# Mutations at a nanobody interface with organic hydroperoxide resistance protein

The target was the organic hydroperoxide resistance protein of *Limosilactobacillus fermentum*.

Target sequence: MTFRSLYHTEVINDAGLNGHARVTLGGDLDVLTSSPLQDDPGTNPEQLLGLALATCLNATIEAEEGRRGLEHAAEVKVGVDMGKDTEGYQFFLDCQVRIPQVAEAEAQEILVKCERRCPVSKIVGSSQNVRVHLVKQFAF

Starting nanobody (VHH), numbered sequentially along the chain: QVQLQESGGGLVQAGGSLRLSCAASGSISSLDILTWYRQAPGKQREWVATMWPGDPIFYASSVEGRFTLSRDNAKNTVYLQMNSLKPEDTAVYYCNLYRDKISYWGQGTQVTVSS

Predicted structure:
Amino acid sequence: MTFRSLYHTEVINDAGLNGHARVTLGGDLDVLTSSPLQDDPGTNPEQLLGLALATCLNATIEAEEGRRGLEHAAEVKVGVDMGKDTEGYQFFLDCQVRIPQVAEAEAQEILVKCERRCPVSKIVGSSQNVRVHLVKQFAF
Amino acid sequence: QVQLQESGGGLVQAGGSLRLSCAASGSISSLDILTWYRQAPGKQREWVATMWPGDPIFYASSVEGRFTLSRDNAKNTVYLQMNSLKPEDTAVYYCNLYRDKISYWGQGTQVTVSS
């Protein structure tokens, strides 16, 4: 399959963990970053990763709700943990999904389909450190 | 298909200990994600602890240092050792096993901690 670029953007972090990360092409997002292990203001890779997955998956579910004639009601909440290993750190993502407008069986069908379609899920979804599952209530 | 059955709940005084068991109907895989949740009446279900593949374990801050998640693969059983129990730990405790995009739930076991 040959891919044609449908969208291009660029982001930079030239300060490391304490400073700013920003969009340099196609937007104006500029966020302060800081270490998650310090009690300082700012975001971190954990939060940015969780936001990317939550946003992309919920948008994918919104499109599927639309194809089924449903109003958008799905919500996605991602818990992100960091643990130490022998060579640094790892992240663990627990992605909880609510699809409240339909019965559980249909909600599960929607989620399975949307995991296959979601671009962020395609990047991270084969990792043993990522769980994506349907819930009736968020547990965090 | 996996069936889970929790046991080991009961009434205990504050400061006491309980060990919850979650028996699985078949083998527990090293790739399974094993989770304990709890729910008090009228409250949202609360995450307690998760064991990820490769054995990293994370705990909710309200229980860290007091609770220990473990498993015995020979017995197809997941455990939650609960020490230094507080009245706030009173809840129905649920075991969850996640395998191949499917969550399996137990029916829960009641834990009641009196002051």
């Amino acid at each position: 399959m040959t891919f044609r670029s449908l969208y291009h953007t660029e982001v930079i972090n030239d300060a490391g963990l304490n400073g700013h990360a920003r969009v340099t092409l196609g937007g104006d997002l500029d966020v302060l970053t800081s270490s998650p292990l310090q009690d300082d203001p700012g975001t971190n890779p954990e939060q940015l990763l969780g936001l990317a997955l939550a946003t992309c998956l919920n948008a994918t579910i919104e499109a599927e709700e639309g194809r089924r004639g449903l109003e958008h009601a799905a919500e996605v909440k991602v818990g992100v943990d960091m643990g130490k290993d022998t060579e640094g750190y790892q992240f663990f993502l627990d992605c909880q999904v609510r699809i409240p407008q339909v019965a559980e069986a249909e909600a599960q069908e929607i989620l399975v389909k949307c995991e296959r379609r979601c671009p962020v899920s395609k990047i991270v979804g084969s990792s043993q450190n990522v769980r994506v599952h349907l819930v009736k209530q968020f547990a965090f | 298909q996996v069936q889970l059955q929790e046991s080991g709940g009961g009434l205990v005084q504050a400061g006491g200990s309980l060990r919850l068991s979650c028996a699985a109907s078949g083998s527990i895989s090293s790739l399974d994600i094993l989770t304990w949740y709890r729910q008090a009446p009228g409250k949202q279900r609360e995450w307690v602890a998760t064991m990820w593949p490769g054995d990293p374990i994370f705990y909710a801050s309200s229980v860290e240092g007091r609770f220990t998640l473990s498993r015995d693969n020979a017995k197809n059983t997941v455990y939650l050792q609960m020490n230094s129990l507080k009245p706030e730990d009173t809840a129905v405790y649920y075991c969850n096993l996640y395998r191949d995009k499917i969550s399996y739930w137990g029916q829960g076991t009641q834990v009641t901690v009196s002051s």

All structures were computed, and every statement about binding rests on a prediction rather than a measurement.

## CDR2 and CDR3 contacts

In trial 1, F58N+Y98T was evaluated against the reference (the best design so far, here the starting nanobody), and the predicted effect on binding was strongly unfavorable. The binder's Phe58, in CDR2, had rested on target strand residues Asp81, Met82, Gly83 and Phe92. Its Tyr98, in CDR3, had lain against the target's Arg131, Val132 and His133 and donated or accepted a hydrogen bond at the Val132 backbone. With both rings replaced by short polar side chains, the complex could not be modelled reliably. Lost packing was a plausible cause, but the two mutations could not be assessed separately.

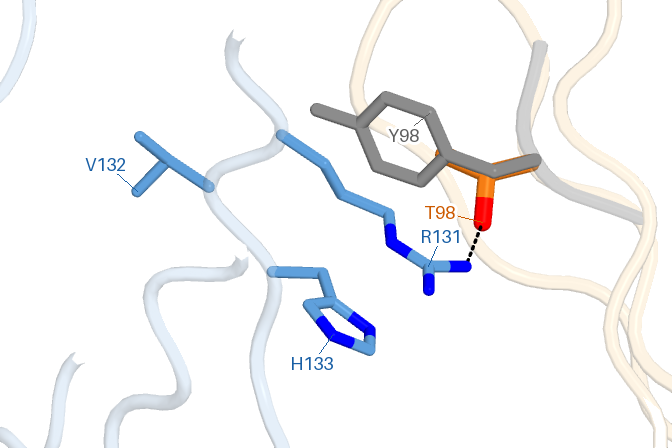
Y98T beside target residues Arg131, Val132 and His133, with the old side chain in gray, the new one in orange and the target's residues in blue. The close-ups each come from a single predicted structure, whose polar contacts are dashed; only those that persist from model to model count as bonds in the text.

In trial 2, predicted binding under K101F was severely impaired. Lys101 of CDR3 had formed a salt bridge with Glu115, on a target helix, and the variant had no dependable binding geometry. Phenylalanine offers a carboxylate no complementary charge, which suggested that the ion pair helped to anchor CDR3.

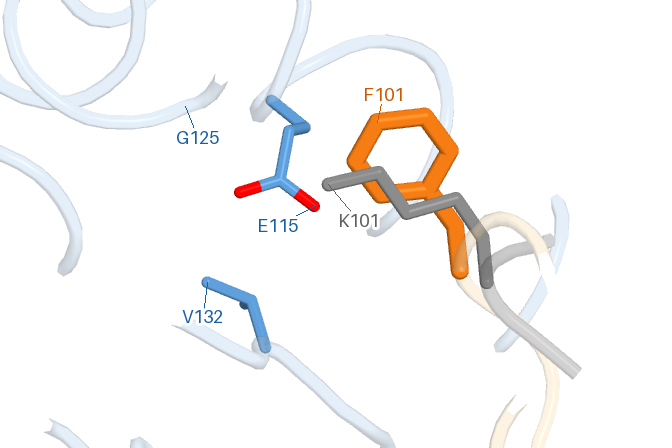
K101F with target residues Glu115, Gly125 and Val132.

The P53A variant of trial 3 was predicted to bind worse and was dropped. Pro53 of CDR2 had sat against Gln128 in a target loop, whereas alanine only grazed that residue. Proline also restricts its own backbone, so the loss may have reflected a looser CDR2 as well as a smaller contact surface.

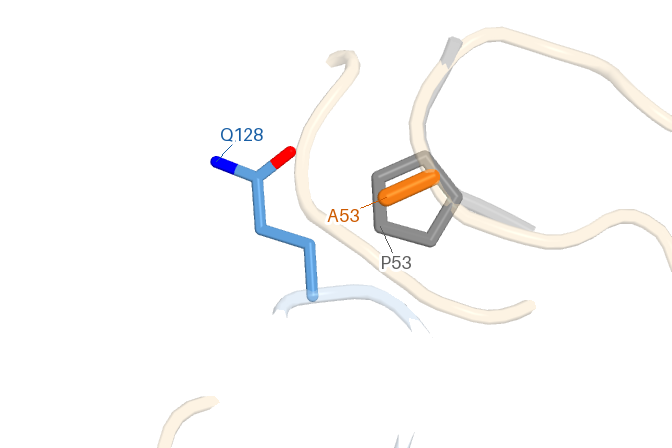
P53A next to the target's Gln128.

Swapped into the reference in trial 4, F58G sharply weakened predicted binding. Glycine left no side chain to cover the target's Asp81, Met82, Gly83 and Phe92, and no credible complex emerged. This mutation stood alone, so a change at position 58 was enough to cause a large loss. The target's Gly83 presumably leaves a flat stretch of exposed backbone on which a ring can lie, with Phe92 as an aromatic neighbor.

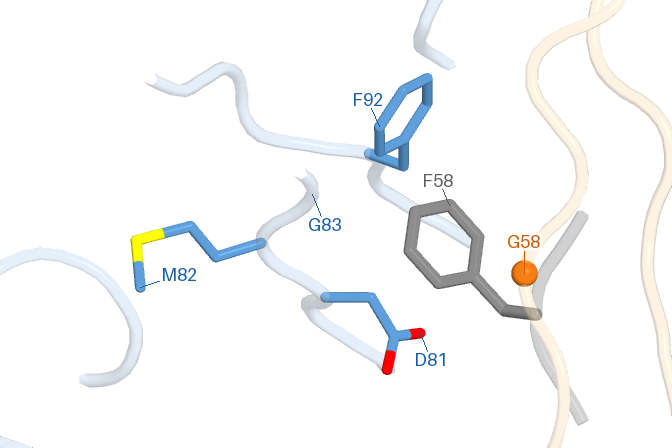
F58G with target residues Asp81, Met82, Gly83 and Phe92.

## The CDR2 loop

Trial 5 evaluated D55G+I57V, and the predicted effect on binding was favorable. Neither CDR2 position made a lasting contact with the target before or after mutation, so the contacts did not explain the gain. Glycine may have eased the loop's turn, or the removal of a negative charge may have helped near an acidic surface, but neither mutation was tested alone. Both were carried forward in the new reference.

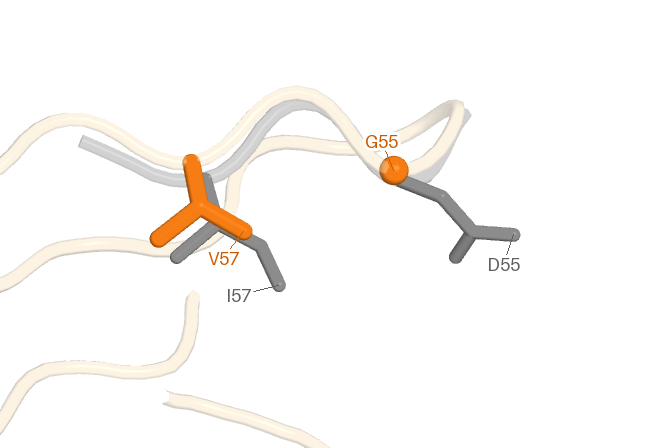
D55G+I57V, with no target residue near enough to be drawn.

In trial 6, predicted binding under P56T was essentially preserved. The binder's Pro56 had leaned on the target's Phe92, and threonine did the same. A side chain of similar size evidently sufficed for this contact, and the rigidity of proline seemed dispensable here. With nothing gained, the reference kept Pro56.

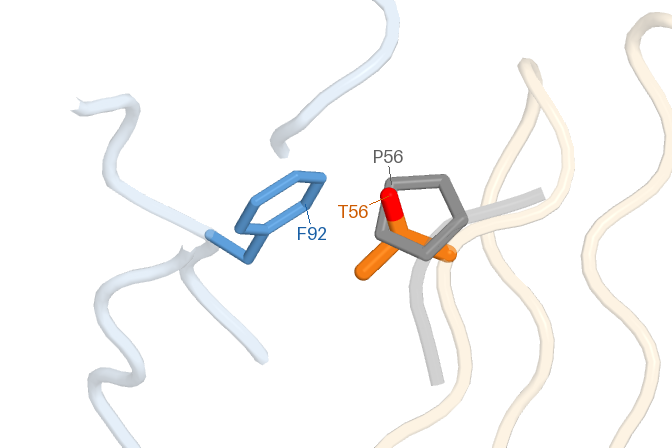
P56T next to the target's Phe92.

The F58L variant of trial 7 was predicted to bind far worse and was discarded. Leucine still reached the target's Asp81 and Phe92 but no longer covered Met82 or Gly83. Contacts also shifted elsewhere. The binder's Tyr37 and Asn96 gained hydrogen bonds to the target's Arg131, and its Ser103 gained one to His133. Meanwhile its Leu31, Trp47 and Trp52 lost contact with the target's Gln128, Phe140 and Asp94, respectively. The new hydrogen bonds did not compensate. Hydrophobicity alone thus appeared insufficient at position 58, probably because a branched side chain cannot lie along the strand as a flat ring does.

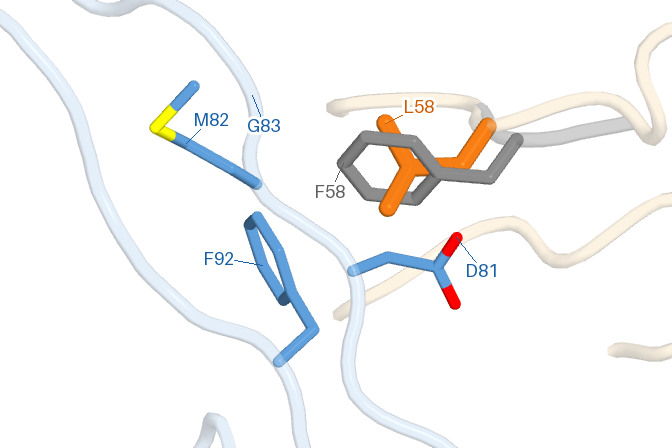
F58L with target residues Asp81, Met82, Gly83 and Phe92.

Introduced into the reference in trial 8, P53D greatly reduced predicted binding. In place of the proline's contact with the target's Gln128, there was no placement of the binder that could be trusted. Aspartate, like alanine, gave up the ring and its backbone constraint. It also brought a charge that is costly to shield from water, which may explain why it fared worse than alanine.

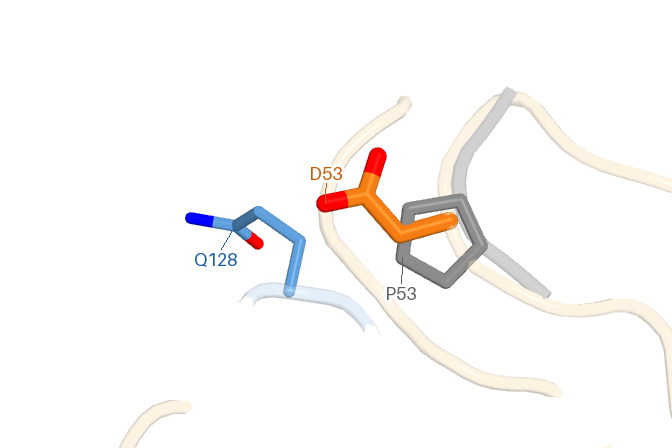
P53D next to the target's Gln128.

## Contacts with the target's strands and helix

Trial 9 evaluated I33M+F58M, and the predicted effect was strongly unfavorable. Ile33 of CDR1 had rested against the target's Arg131, and Phe58 against the patch around Gly83. The arrangement of the double variant was too uncertain for new contacts to be assigned. A flexible methionine might be expected to replace the ring poorly, in line with the leucine result, but the share owed to I33M remained unknown.

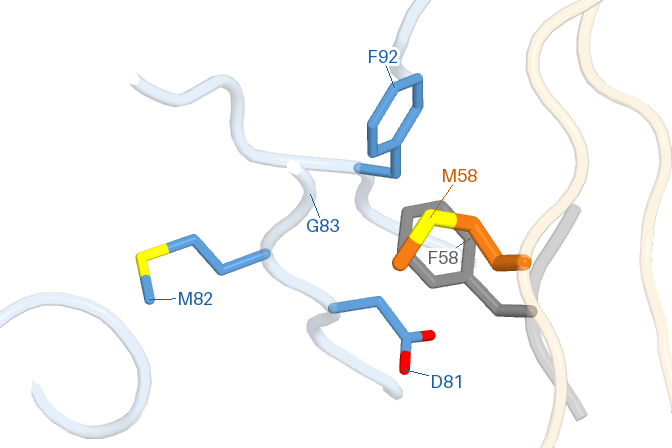
F58M with target residues Asp81, Met82, Gly83 and Phe92.

In trial 10, predicted binding under Y98K was severely impaired. In the reference, Tyr98 lay against the target's Arg131 and His133 and was hydrogen-bonded to the Val132 backbone. The lysine variant yielded no reliable complex. Lysine lacks the tyrosine's broad face and hydroxyl group and would bring a positive charge close to Arg131, and any of these differences could have contributed.

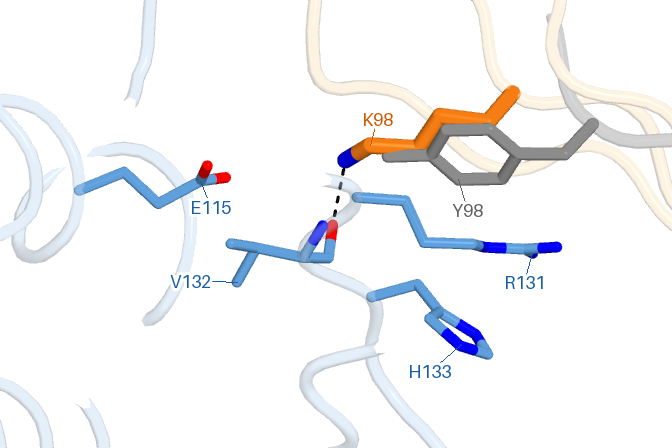
Y98K with target residues Glu115, Arg131, Val132 and His133.

The P56F variant of trial 11 was predicted to bind better and became the reference. Where proline had touched only the target's Phe92, phenylalanine kept that contact and extended to Gly83, Asp85 and Gln90. It thereby joined the binder's Phe58 around Gly83 and Phe92. Since the similarly sized threonine had changed little, the gain probably came from the extra surface covered by the ring rather than from the removal of proline.

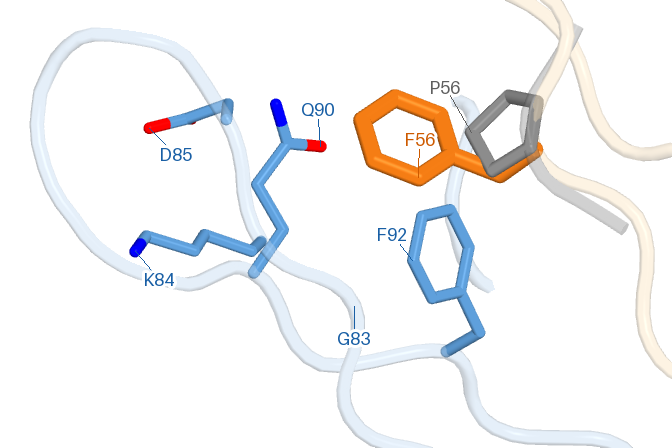
P56F with target residues Gly83, Lys84, Asp85, Gln90 and Phe92.

Swapped into the reference in trial 12, T50W+K101Y greatly weakened predicted binding. Thr50 of CDR2 had only brushed the target's Arg131, whereas tryptophan lay against Asp94. Tyr101 stayed in contact with the target's Glu115 and made a backbone hydrogen bond to Gln108, but the salt bridge was gone. Elsewhere, the binder's Tyr37 and Ser103 gained hydrogen bonds to the target's Arg131 and His133. The binder's Arg45 took up packing against the target's Ala139 as Trp47 lost it, and its Gln44 parted from the target's Gln137. The result agreed with K101F in suggesting a need for charge at position 101, although the bulky Trp50 could also have disturbed the fit.

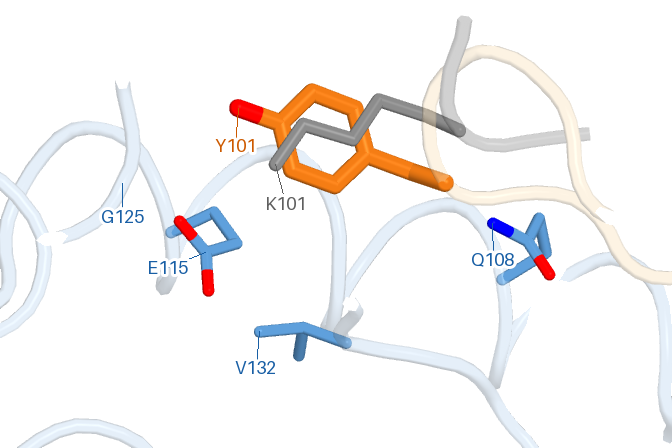
K101Y with target residues Gln108, Glu115, Gly125 and Val132.

Trial 13 evaluated F56L+Y98L, and the predicted effect was strongly unfavorable. The mutations removed the ring that spanned the target's Gly83, Asp85, Gln90 and Phe92, along with the tyrosine that engaged Arg131, Val132 and His133. No convincing bound arrangement remained. Position 56 had tolerated nonaromatic residues, while every variant lacking Tyr98 had fared badly. Y98L was therefore the likelier cause, but this trial did not isolate it.

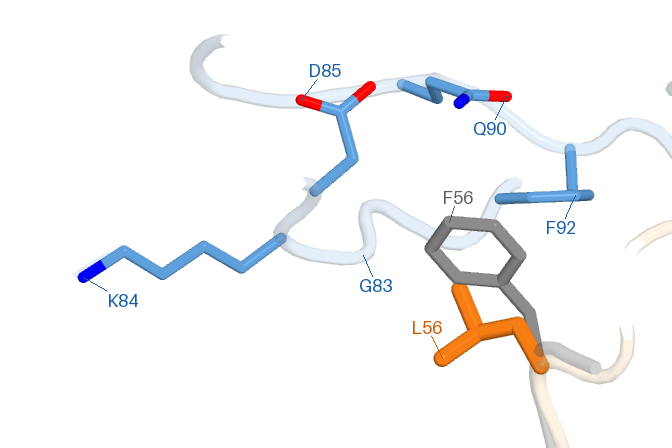
F56L with target residues Gly83, Lys84, Asp85, Gln90 and Phe92.

## CDR1 and the Gly83 patch

In trial 14, predicted binding under L31N was about unchanged. Leu31 of CDR1 had made a packing contact with the target's Gln128, and asparagine replaced it with a hydrogen bond to the same residue. Glutamine offers both methylene groups and an amide, and the two ways of engaging it appeared roughly equivalent. The reference retained leucine.

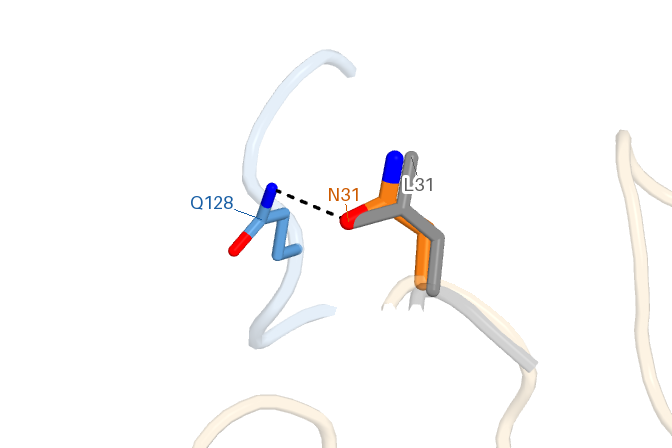
L31N next to the target's Gln128.

The T35D variant of trial 15 was predicted to bind better and was adopted as the reference. Thr35 of CDR1 had been hydrogen-bonded to the target's Arg131, and aspartate turned this into a salt bridge. The gain came even though the binder's Trp47 lost contact with the target's Phe140, and its Tyr98 with His133. Arg131 was already flanked by the binder's Ile33, Trp52 and Tyr98, and a countercharge was probably especially valuable in such a sheltered setting.

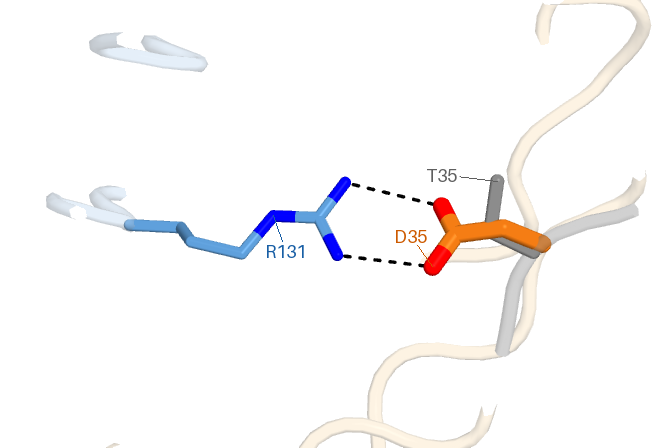
T35D next to the target's Arg131.

Introduced into the reference in trial 16, F58W weakened predicted binding and was not kept. Tryptophan touched the same target residues as phenylalanine had (Asp81, Met82, Gly83 and Phe92), but the binder's nearby Phe56 lost its contact with the target's Asp85. The larger indole may have crowded that ring. The loss was milder than with glycine or leucine, consistent with a site that preferred an aromatic residue but had little room to spare.

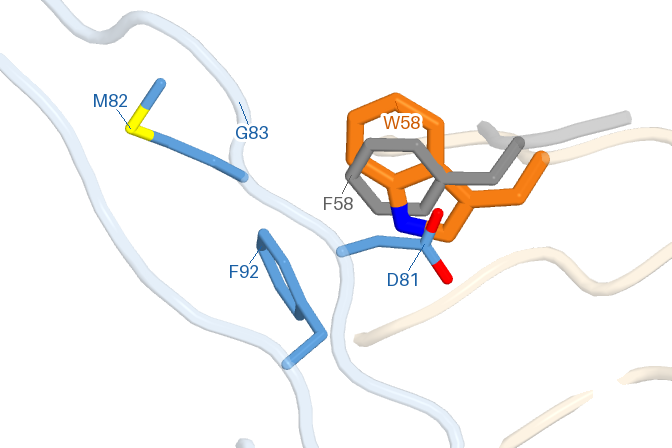
F58W with target residues Asp81, Met82, Gly83 and Phe92.

Trial 17 evaluated I33L, and the predicted effect was approximately neutral. Leucine rested against the target's Arg131 as isoleucine had. The contact seemed to be served by an aliphatic side chain of this size regardless of where it branched, and the reference kept Ile33.

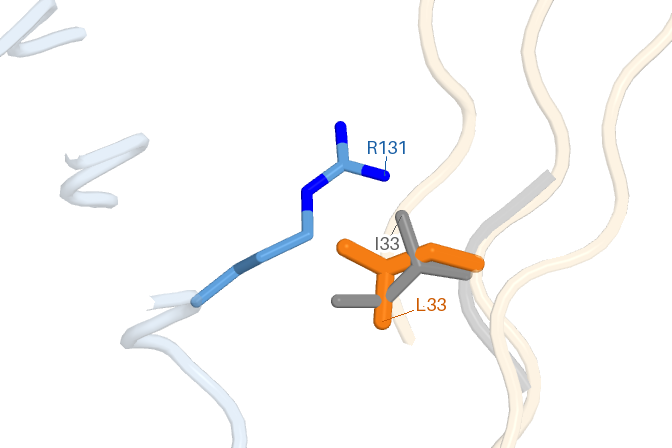
I33L next to the target's Arg131.

## The resulting complex

The best design was the reference established in trial 15, which carried T35D+D55G+P56F+I57V. It was predicted to bind far better than the starting nanobody, and its interface was modelled with confidence.

Final sequence: QVQLQESGGGLVQAGGSLRLSCAASGSISSLDILDWYRQAPGKQREWVATMWPGGFVFYASSVEGRFTLSRDNAKNTVYLQMNSLKPEDTAVYYCNLYRDKISYWGQGTQVTVSS

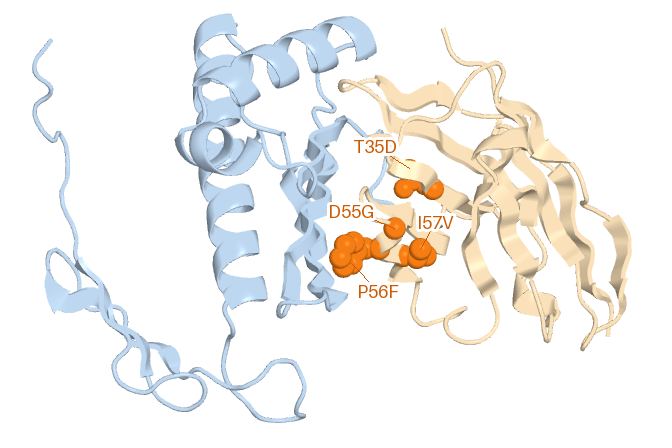
The whole final complex, with the target in pale blue, the binder in pale orange and the side chains that differ from the start as orange spheres.

## What the target asks of a binder

The predictions favored aromatic cover for the target's strands around Gly83 and Phe92. Phenylalanine was the best residue tried at binder positions 56 and 58, the latter being particularly intolerant of change. The binder's Trp52 spanned the target's Phe92 to Asp94 and Asn129 to Arg131. In the framework, Tyr37 and Trp47 met the target's Ala139, Trp47 also through a backbone hydrogen bond, and Gln44 met its Gln137. These residues were never mutated, so their importance was inferred from contacts alone.

The predictions also favored complementary charges, with the binder's Asp35 opposite the target's Arg131 and its Lys101 opposite Glu115. They supported keeping Tyr98, with its ring against Arg131 and its hydrogen bond to the Val132 backbone, and Pro53 beside the target's Gln128. Gly55 and Val57 were favored as a pair, without steady target contact. There was more latitude in CDR1, where position 31 accepted leucine or asparagine and position 33 isoleucine or leucine.

The changes to avoid, on these predictions, were shrinking or enlarging the ring at position 58, replacing Pro53 or Tyr98, and trading the charge of Lys101 for an aromatic side chain. New hydrogen bonds elsewhere did not rescue variants that had given up the Phe58 ring or the Lys101 salt bridge.